Q: The target is a bacterial mRNA interferase: MNIKRGEVWLAALDPTIGSEIQKTRPVIVVSNDINNANNSVVSVIPITSNVTRILSFEVFIPAGVASLTKDSKAKTDQIRTLDKSRLVKRYGALPAVYTQQLNTALKLHLALP

The starting antibody Fv, numbered sequentially along each chain, is: VH: QVQLQESGPGLVKPSETLSLTCTVSGFSISDDYWHWVRQAPGKGLEWLGVIQSPRYTHYNTPFTSRLTISVDTSKNQFSLKLSSVTAADTAVYYCARGRIPLPDHWGQGTLVTVSS VL: EIVLTQSPDFQSVTPKEKVTITCRASQSIEPLLHWYQQKPDQSPKLLIKHGKRLESGIPSRFSGSGSGTDFTLTINSLEAEDAATYYCQQGYSLSPTFGQGTKLEIK

Modelled complex:
Amino acid sequence: MNIKRGEVWLAALDPTIGSEIQKTRPVIVVSNDINNANNSVVSVIPITSNVTRILSFEVFIPAGVASLTKDSKAKTDQIRTLDKSRLVKRYGALPAVYTQQLNTALKLHLALP
Amino acid sequence: QVQLQESGPGLVKPSETLSLTCTVSGFSISDDYWHWVRQAPGKGLEWLGVIQSPRYTHYNTPFTSRLTISVDTSKNQFSLKLSSVTAADTAVYYCARGRIPLPDHWGQGTLVTVSS
Amino acid sequence: EIVLTQSPDFQSVTPKEKVTITCRASQSIEPLLHWYQQKPDQSPKLLIKHGKRLESGIPSRFSGSGSGTDFTLTINSLEAEDAATYYCQQGYSLSPTFGQGTKLEIK
Repeated sequence: MNIKRGEVWLAALDPTIGSEIQKTRPVIVVSNDINNANNSVVSVIPITSNVTRILSFEVFIPAGVASLTKDSKAKTDQIRTLDKSRLVKRYGALPAVYTQQLNTALKLHLALP
Repeated sequence: QVQLQESGPGLVKPSETLSLTCTVSGFSISDDYWHWVRQAPGKGLEWLGVIQSPRYTHYNTPFTSRLTISVDTSKNQFSLKLSSVTAADTAVYYCARGRIPLPDHWGQGTLVTVSS
Repeated sequence: EIVLTQSPDFQSVTPKEKVTITCRASQSIEPLLHWYQQKPDQSPKLLIKHGKRLESGIPSRFSGSGSGTDFTLTINSLEAEDAATYYCQQGYSLSPTFGQGTKLEIK
């Protein structure tokens, strides 16, 4: 399975608990490509179509980008490790403008310089 | 309602540094993306660069050696410096706000002429 | 660099006419194409974002469409105030580029 950073995949997120994003949803792979090539797990950021509020550590992604059918946002506060077997279908890759916004949002959320 | 206003000298001598400041009102300069775009007389629009201080700066490739964009959060301002100017740098310079790369609010523009 | 080529460069138009302006990108950028209006001695004004999204306060006679590399701005019933230069802009790369512009004048 060839998984690269910045790719959007449909992923099975259940089981979950509490306020964790659940169900099968698009996710963005954010782990580095050395990890993605060599390990059984990846780090991902879930995508939701609930865009009524966009926080500073969230990234808006309009419909049509990476084959998403609805206006969406990436929630960096829901960053999660997944086994690669949870990734069921590749939607596409984010343009650099969105991976750059995601990098900035991750730094903000994780309190990194 | 965000408002942007460019200020700086309207005339710059060749080989010197062009300096402009954009004053932002009605919105905090922190946590957003701030652009410089220029337009030579009778020509189209040319994007110069963007800053989201302190985490991100990106300059258009032809300008990477000459361009500096910076932010002064205490004054709610961001600035452009373009070194070693020539007549080809004569243009109306606009500052703008917006998520990268989508400038959605623009200043009025200021003409800068490079002439001896 | 992503090159945007607009067509036509210039068009003389009659009020109430339907006007179309095209923008062709050198690579696929869908939906990351935006349209601006610029009147003489004014700054550009965002009309349409993300291919088809009308910006707040812009009249409904303006619409955008297109896919992949080919995008269209449509003015369904031209008004005299629509005489301006129109630019497309790609938001796909970290360095946005603009089309060369399309000037609309009233006959």

A: Every structure and binding outcome here comes from prediction, not measurement.

Q: Tell me if D to S at heavy position 104 compromises binding. The aspartate, in CDR-H3, has no steady contact with the target.

A: No, predicted binding is about the same. Serine makes no steady contact either, which probably explains why. The starting design remains the current lead.

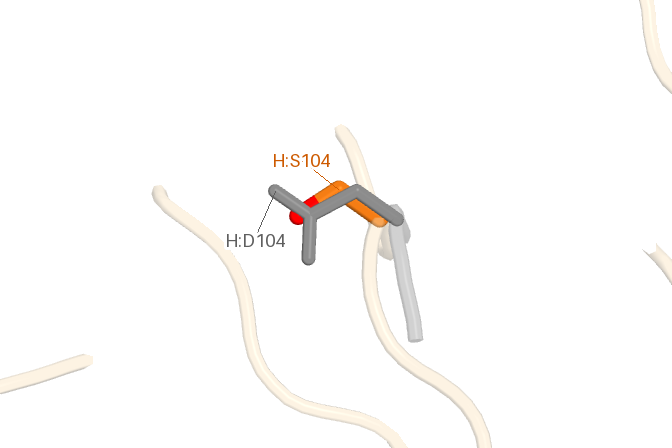
D to S at heavy position 104, with the old side chain gray and the new one orange; target residues are blue in close-ups, but none is near enough here. Here and below, any dashes link polar atoms that lie close in one sampled model; the text follows the consensus of the predictions, so the two can differ.

Q: Heavy Q52, in CDR-H2, only grazes target T104. True or false: with Q to F at position 52, the antibody binds less well than the current lead.

A: False; it is predicted to bind far better, and this mutant becomes the current lead. Heavy F52 rests against target T104. Heavy D31 now reaches target L108, while heavy R55 leaves target T104 to touch P113 and hydrogen bond with the L112 backbone. The ring probably covers the threonine more fully than glutamine can.

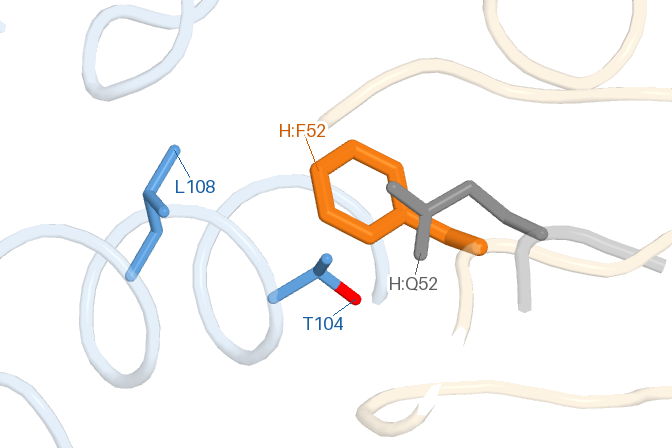
Q to F at heavy position 52, beside target T104 and L108.

Q: Heavy I100, in CDR-H3, lies against target V97, Q100 and Q101, with a backbone hydrogen bond to the last. Does I to G at position 100 give a stronger binder, a weaker one or no difference?

A: A far weaker predicted binder, with no reliable placement on the target. Glycine likely removes packing against the target helix and loosens the loop.

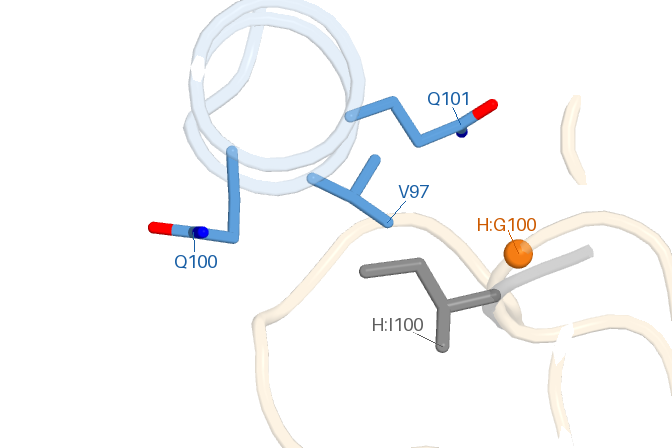
I to G at heavy position 100, overlaid on the earlier pose with target V97, Q100 and Q101.

Q: Heavy Y33, in CDR-H1, touches target T104. Would you expect Y to L at position 33 to help engagement?

A: No, it should hinder engagement greatly. The prediction settles on no convincing binding arrangement. Leucine may lack the reach and flat face that tyrosine offers this helix.

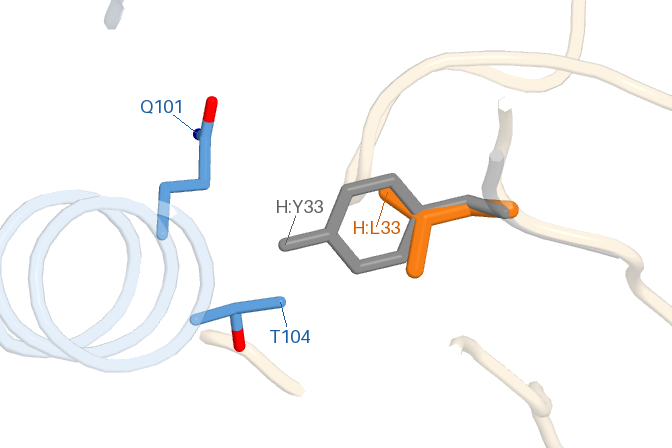
Y to L at heavy position 33, overlaid on the earlier pose with target Q101 and T104.

Q: Heavy P101, in CDR-H3, sits against target V97. What is your verdict on P to E at position 101?

A: Favourable; predicted binding goes up, making this the current lead. Glutamate lies against target Y98 and hydrogen bonds to both Y98 and Q101. These bonds plausibly outweigh two losses: heavy R55's contact with target P113, and heavy I100's backbone bond to target Q101.

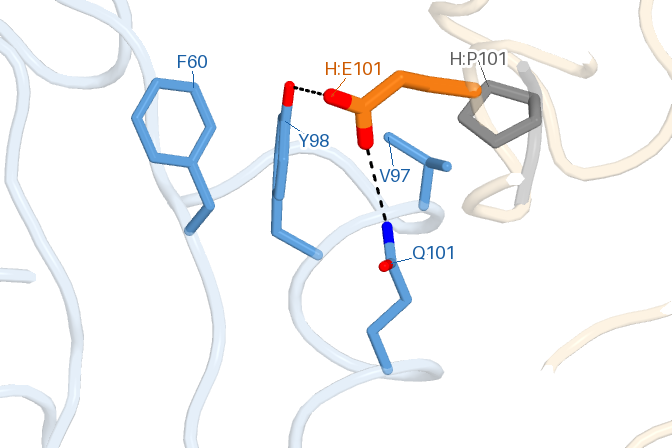
P to E at heavy position 101, among target F60, V97, Y98 and Q101.

Q: Light P31, in CDR-L1, nestles against target G64 and V65. Does P to E at position 31 improve complementarity?

A: No, modelled binding worsens. Glutamate finds no steady partner. Contacts shift elsewhere too: heavy Y33 gains a hydrogen bond to target T104, but heavy D31 loses target L108 and light H50 loses target F60. Compact, nonpolar proline probably suits this target loop better than a flexible, charged side chain.

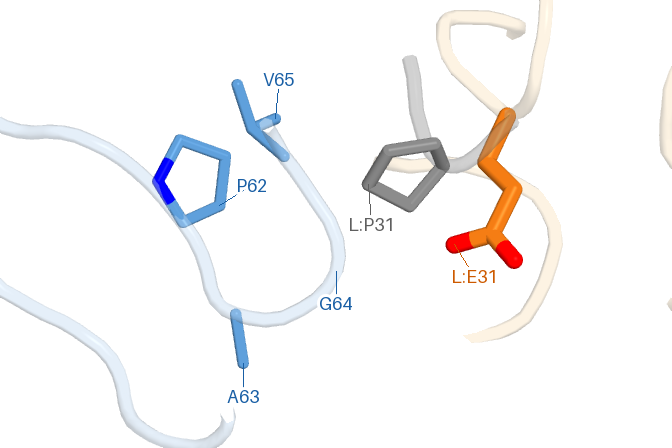
P to E at light position 31, near target P62, A63, G64 and V65.

Q: Heavy E101 hydrogen bonds to target Y98 and Q101. Tell me if E to H at position 101 compromises binding.

A: Yes, predicted binding is badly compromised. Yet histidine bonds to the same partners and touches target V97, though heavy I100 loses that valine. The contacts don't explain so large a drop; glutamate's charge or bonding geometry may matter.

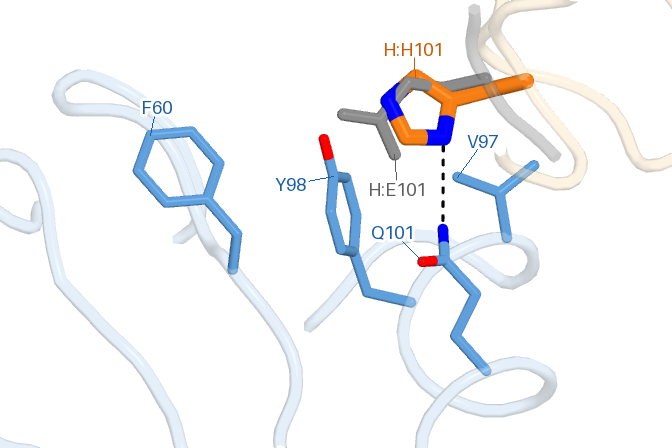
E to H at heavy position 101, among target F60, V97, Y98 and Q101.

Q: Heavy R55, in CDR-H2, touches target K107 and L108 and bonds to the L112 backbone. Heavy I100 meets target V97, Q100 and Q101, and light H50, in CDR-L2, meets target F60 and P62. True or false: combining R to L at heavy position 55, I to L at heavy position 100 and H to I at light position 50 weakens binding.

A: False; predicted binding improves, and all three changes enter the current lead. Heavy L55 covers target T104, K107 and L108 without the backbone bond, heavy L100 keeps isoleucine's partners, and light I50 retains only target P62. Heavy Y33 gains a hydrogen bond to target T104, and light L32 reaches target P95. Removing a positive charge beside target K107 may help, but no single change can take the credit.

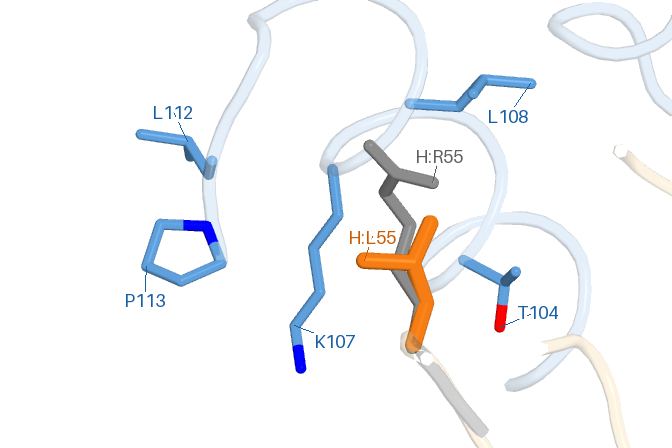
R to L at heavy position 55, with target T104, K107, L108, L112 and P113.

Q: Light L94, in CDR-L3, contacts target A96, V97 and Q100. Where does L to F at position 94 belong: stronger, weaker or unchanged?

A: Weaker, by prediction. Phenylalanine keeps target A96 and Q100 but misses V97, and light L32 slips off target P95. Branched leucine seems to fit the start of this helix better than a ring.

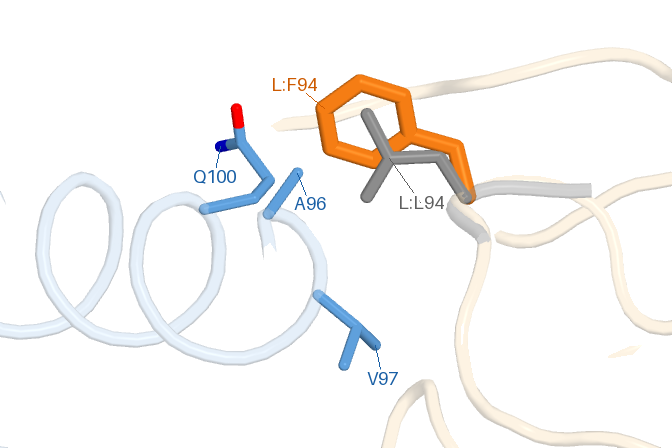
L to F at light position 94, beside target A96, V97 and Q100.

Q: Heavy Y33 touches target Q101 and T104, hydrogen bonding to the latter. Light L32, in CDR-L1, meets target P95 and Y98, and light I50 meets target P62. Would you expect Y to T at heavy position 33, L to I at light position 32 and I to V at light position 50 together to help?

A: No, they are expected to hinder engagement severely. Both light residues keep their partners, with light I32 adding target V65, but heavy T33 has no steady contact and heavy L100 loses target V97. Losing tyrosine is the likeliest cause, since replacing it with leucine alone is also very costly.

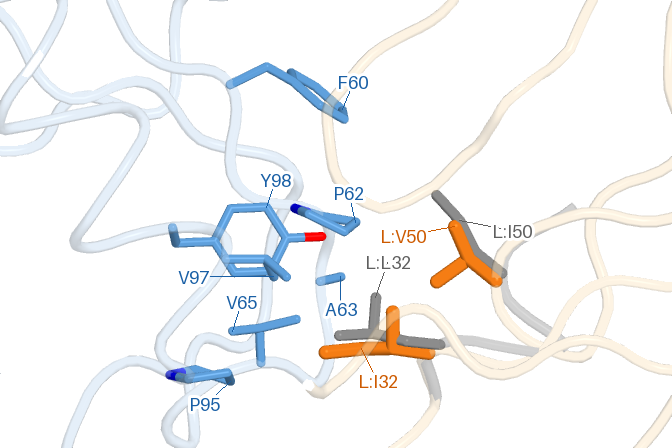
L to I at light position 32 and I to V at light position 50, with target P62, V65, P95 and Y98.

Q: Heavy R99, in CDR-H3, leans on target F60. How would you judge R to E at position 99?

A: Very unfavourable; computed binding falls sharply, and no dependable complex emerges. Arginine's positive charge may interact favourably with the aromatic ring, an attraction glutamate cannot supply.

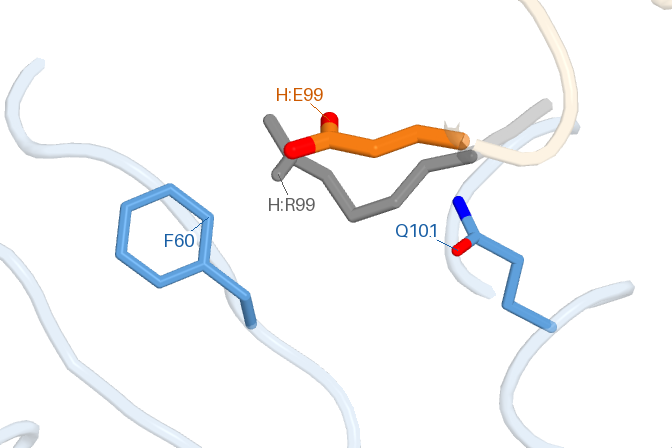
R to E at heavy position 99, overlaid on the earlier pose with target F60 and Q101.

Q: Does R to L at heavy position 99 improve the fit where that arginine meets target F60?

A: No, predicted binding worsens, though less than with glutamate. Leucine loses target F60 and only brushes Q101. Heavy Y33's packing against target T104 and light L32's against target P95 also disappear. Hydrophobicity alone apparently cannot replace arginine's length and charge.

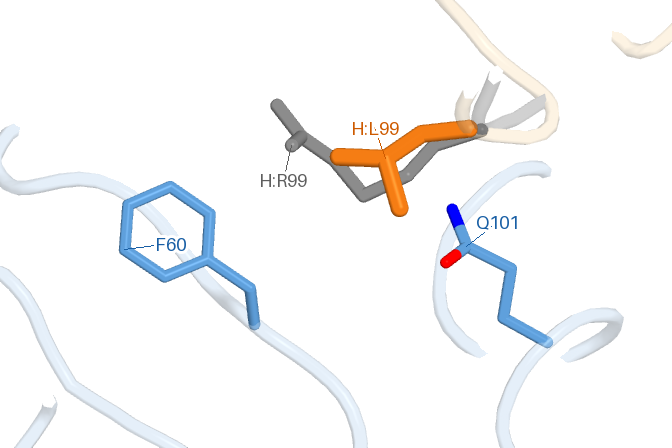
R to L at heavy position 99, near target F60 and Q101.

Q: Heavy L55 covers target T104, K107 and L108, and light L32 touches target P95 and Y98. Light R53, in CDR-L2, forms a salt bridge with target D71. Tell me if binding suffers on combining L to E at heavy position 55, L to F at light position 32 and R to K at light position 53.

A: Yes, predicted binding suffers greatly, and the mutant cannot be placed with confidence. Lost nonpolar packing, crowding by the ring or a poorer salt bridge could each contribute, but their effects can't be separated.

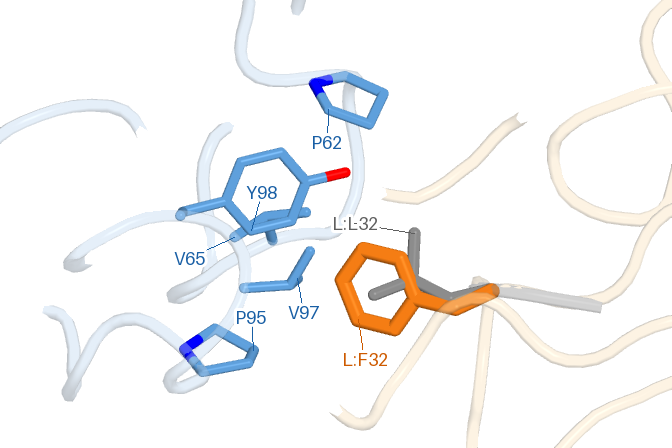
L to F at light position 32, with target P62, V65, P95, V97 and Y98.

Q: Light G91, in CDR-L3, just skims target V97. True or false: with G to W at position 91, the antibody no longer binds as well as the current lead.

A: True, it is predicted to bind far less well. Tryptophan presses against target V97, while light L94 loses its contact there. The bulky ring probably crowds a patch that its neighbours already fit.

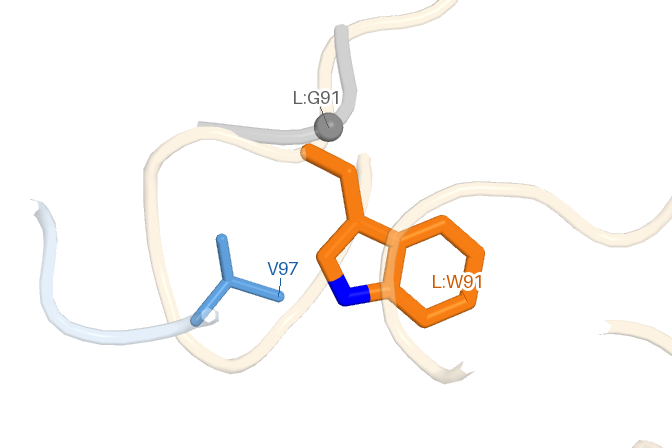
G to W at light position 91, beside target V97.

Q: Heavy R99 touches target F60, and heavy L100 spans target V97, Q100 and Q101. Light S93, in CDR-L3, grazes target V97. Sort this mutant as stronger, weaker or unchanged: R to L at heavy position 99, L to H at heavy position 100 and S to F at light position 93.

A: Far weaker, as modelled. Heavy L99 scarcely reaches target F60 and Q101, heavy H100 misses target Q100, and light F93 has no steady partner. Heavy Y33 also lets go of target T104, and light L32 of target P95. The position 99 change costs less on its own, so one or both of the others likely add harm.

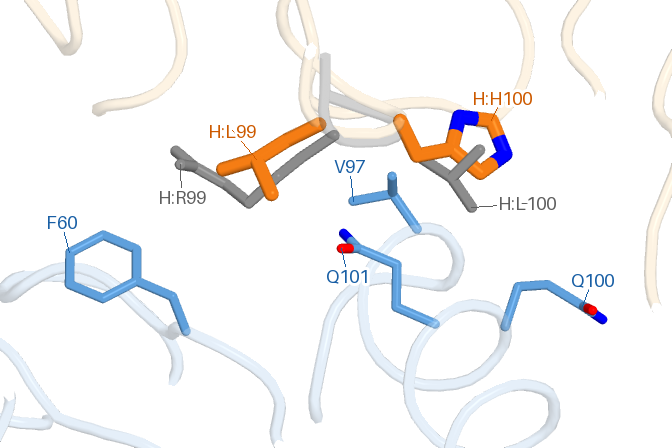
L to H at heavy position 100 and R to L at heavy position 99, with target F60, V97, Q100 and Q101.

Q: Heavy E101 touches target V97 and Y98 and hydrogen bonds to Y98 and Q101. Light I50 meets target P62, and light L94 meets target A96, V97 and Q100. Does complementarity improve with E to S at heavy position 101, I to T at light position 50 and L to F at light position 94?

A: No, computed binding is far worse, with no trustworthy arrangement to inspect. The phenylalanine is already unfavourable alone, and serine may be too short to make glutamate's hydrogen bonds. Threonine's share is unknown.

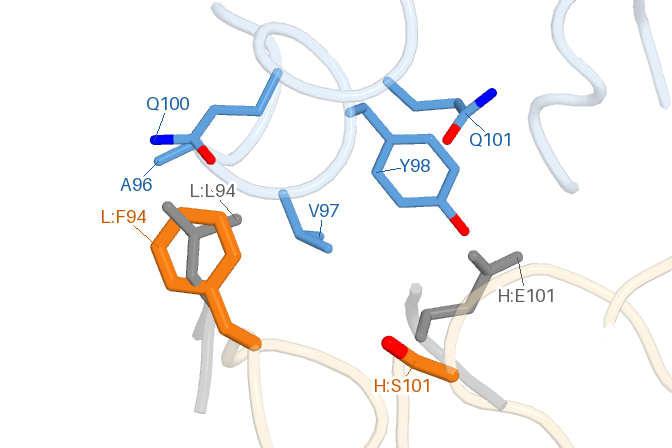
L to F at light position 94 and E to S at heavy position 101, with target A96, V97, Y98, Q100 and Q101.

Q: Which design is best overall?

A: The current lead, which has a confidently modelled interface and is predicted to bind far better than the start. Its heavy chain carries Q to F at position 52, R to L at position 55, I to L at position 100 and P to E at position 101. Its light chain carries H to I at position 50.

Its sequence is: VH: QVQLQESGPGLVKPSETLSLTCTVSGFSISDDYWHWVRQAPGKGLEWLGVIFSPLYTHYNTPFTSRLTISVDTSKNQFSLKLSSVTAADTAVYYCARGRLELPDHWGQGTLVTVSS VL: EIVLTQSPDFQSVTPKEKVTITCRASQSIEPLLHWYQQKPDQSPKLLIKIGKRLESGIPSRFSGSGSGTDFTLTINSLEAEDAATYYCQQGYSLSPTFGQGTKLEIK

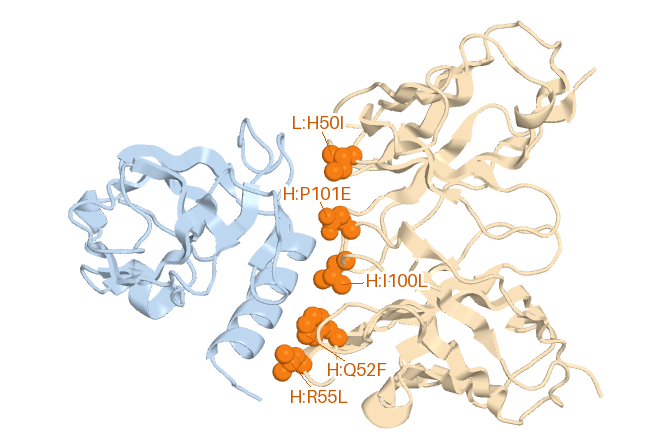
The final complex, with the target pale blue, the antibody pale orange and side chains that differ from the start as orange spheres.

Q: What does this target want from a binder?

A: The predictions favour close, largely nonpolar packing along the target helix from A96 to L108. That means aromatic rings at heavy positions 33 and 52 around target T104, and branched aliphatic side chains at heavy position 100 and light position 94 around target V97 and Q100. Glutamate at heavy position 101 adds hydrogen bonds to target Y98 and Q101.

Beside the helix, they favour arginine at heavy position 99 against target F60, and proline at light position 31 against target G64 and V65. Heavy L55 and light L32, I50 and R53 also line the interface, though the evidence for them comes only from combined changes.

They argue against bulky rings at light positions 91 and 94, negative charge at heavy position 99 or light position 31, glycine at heavy position 100 and histidine at heavy position 101.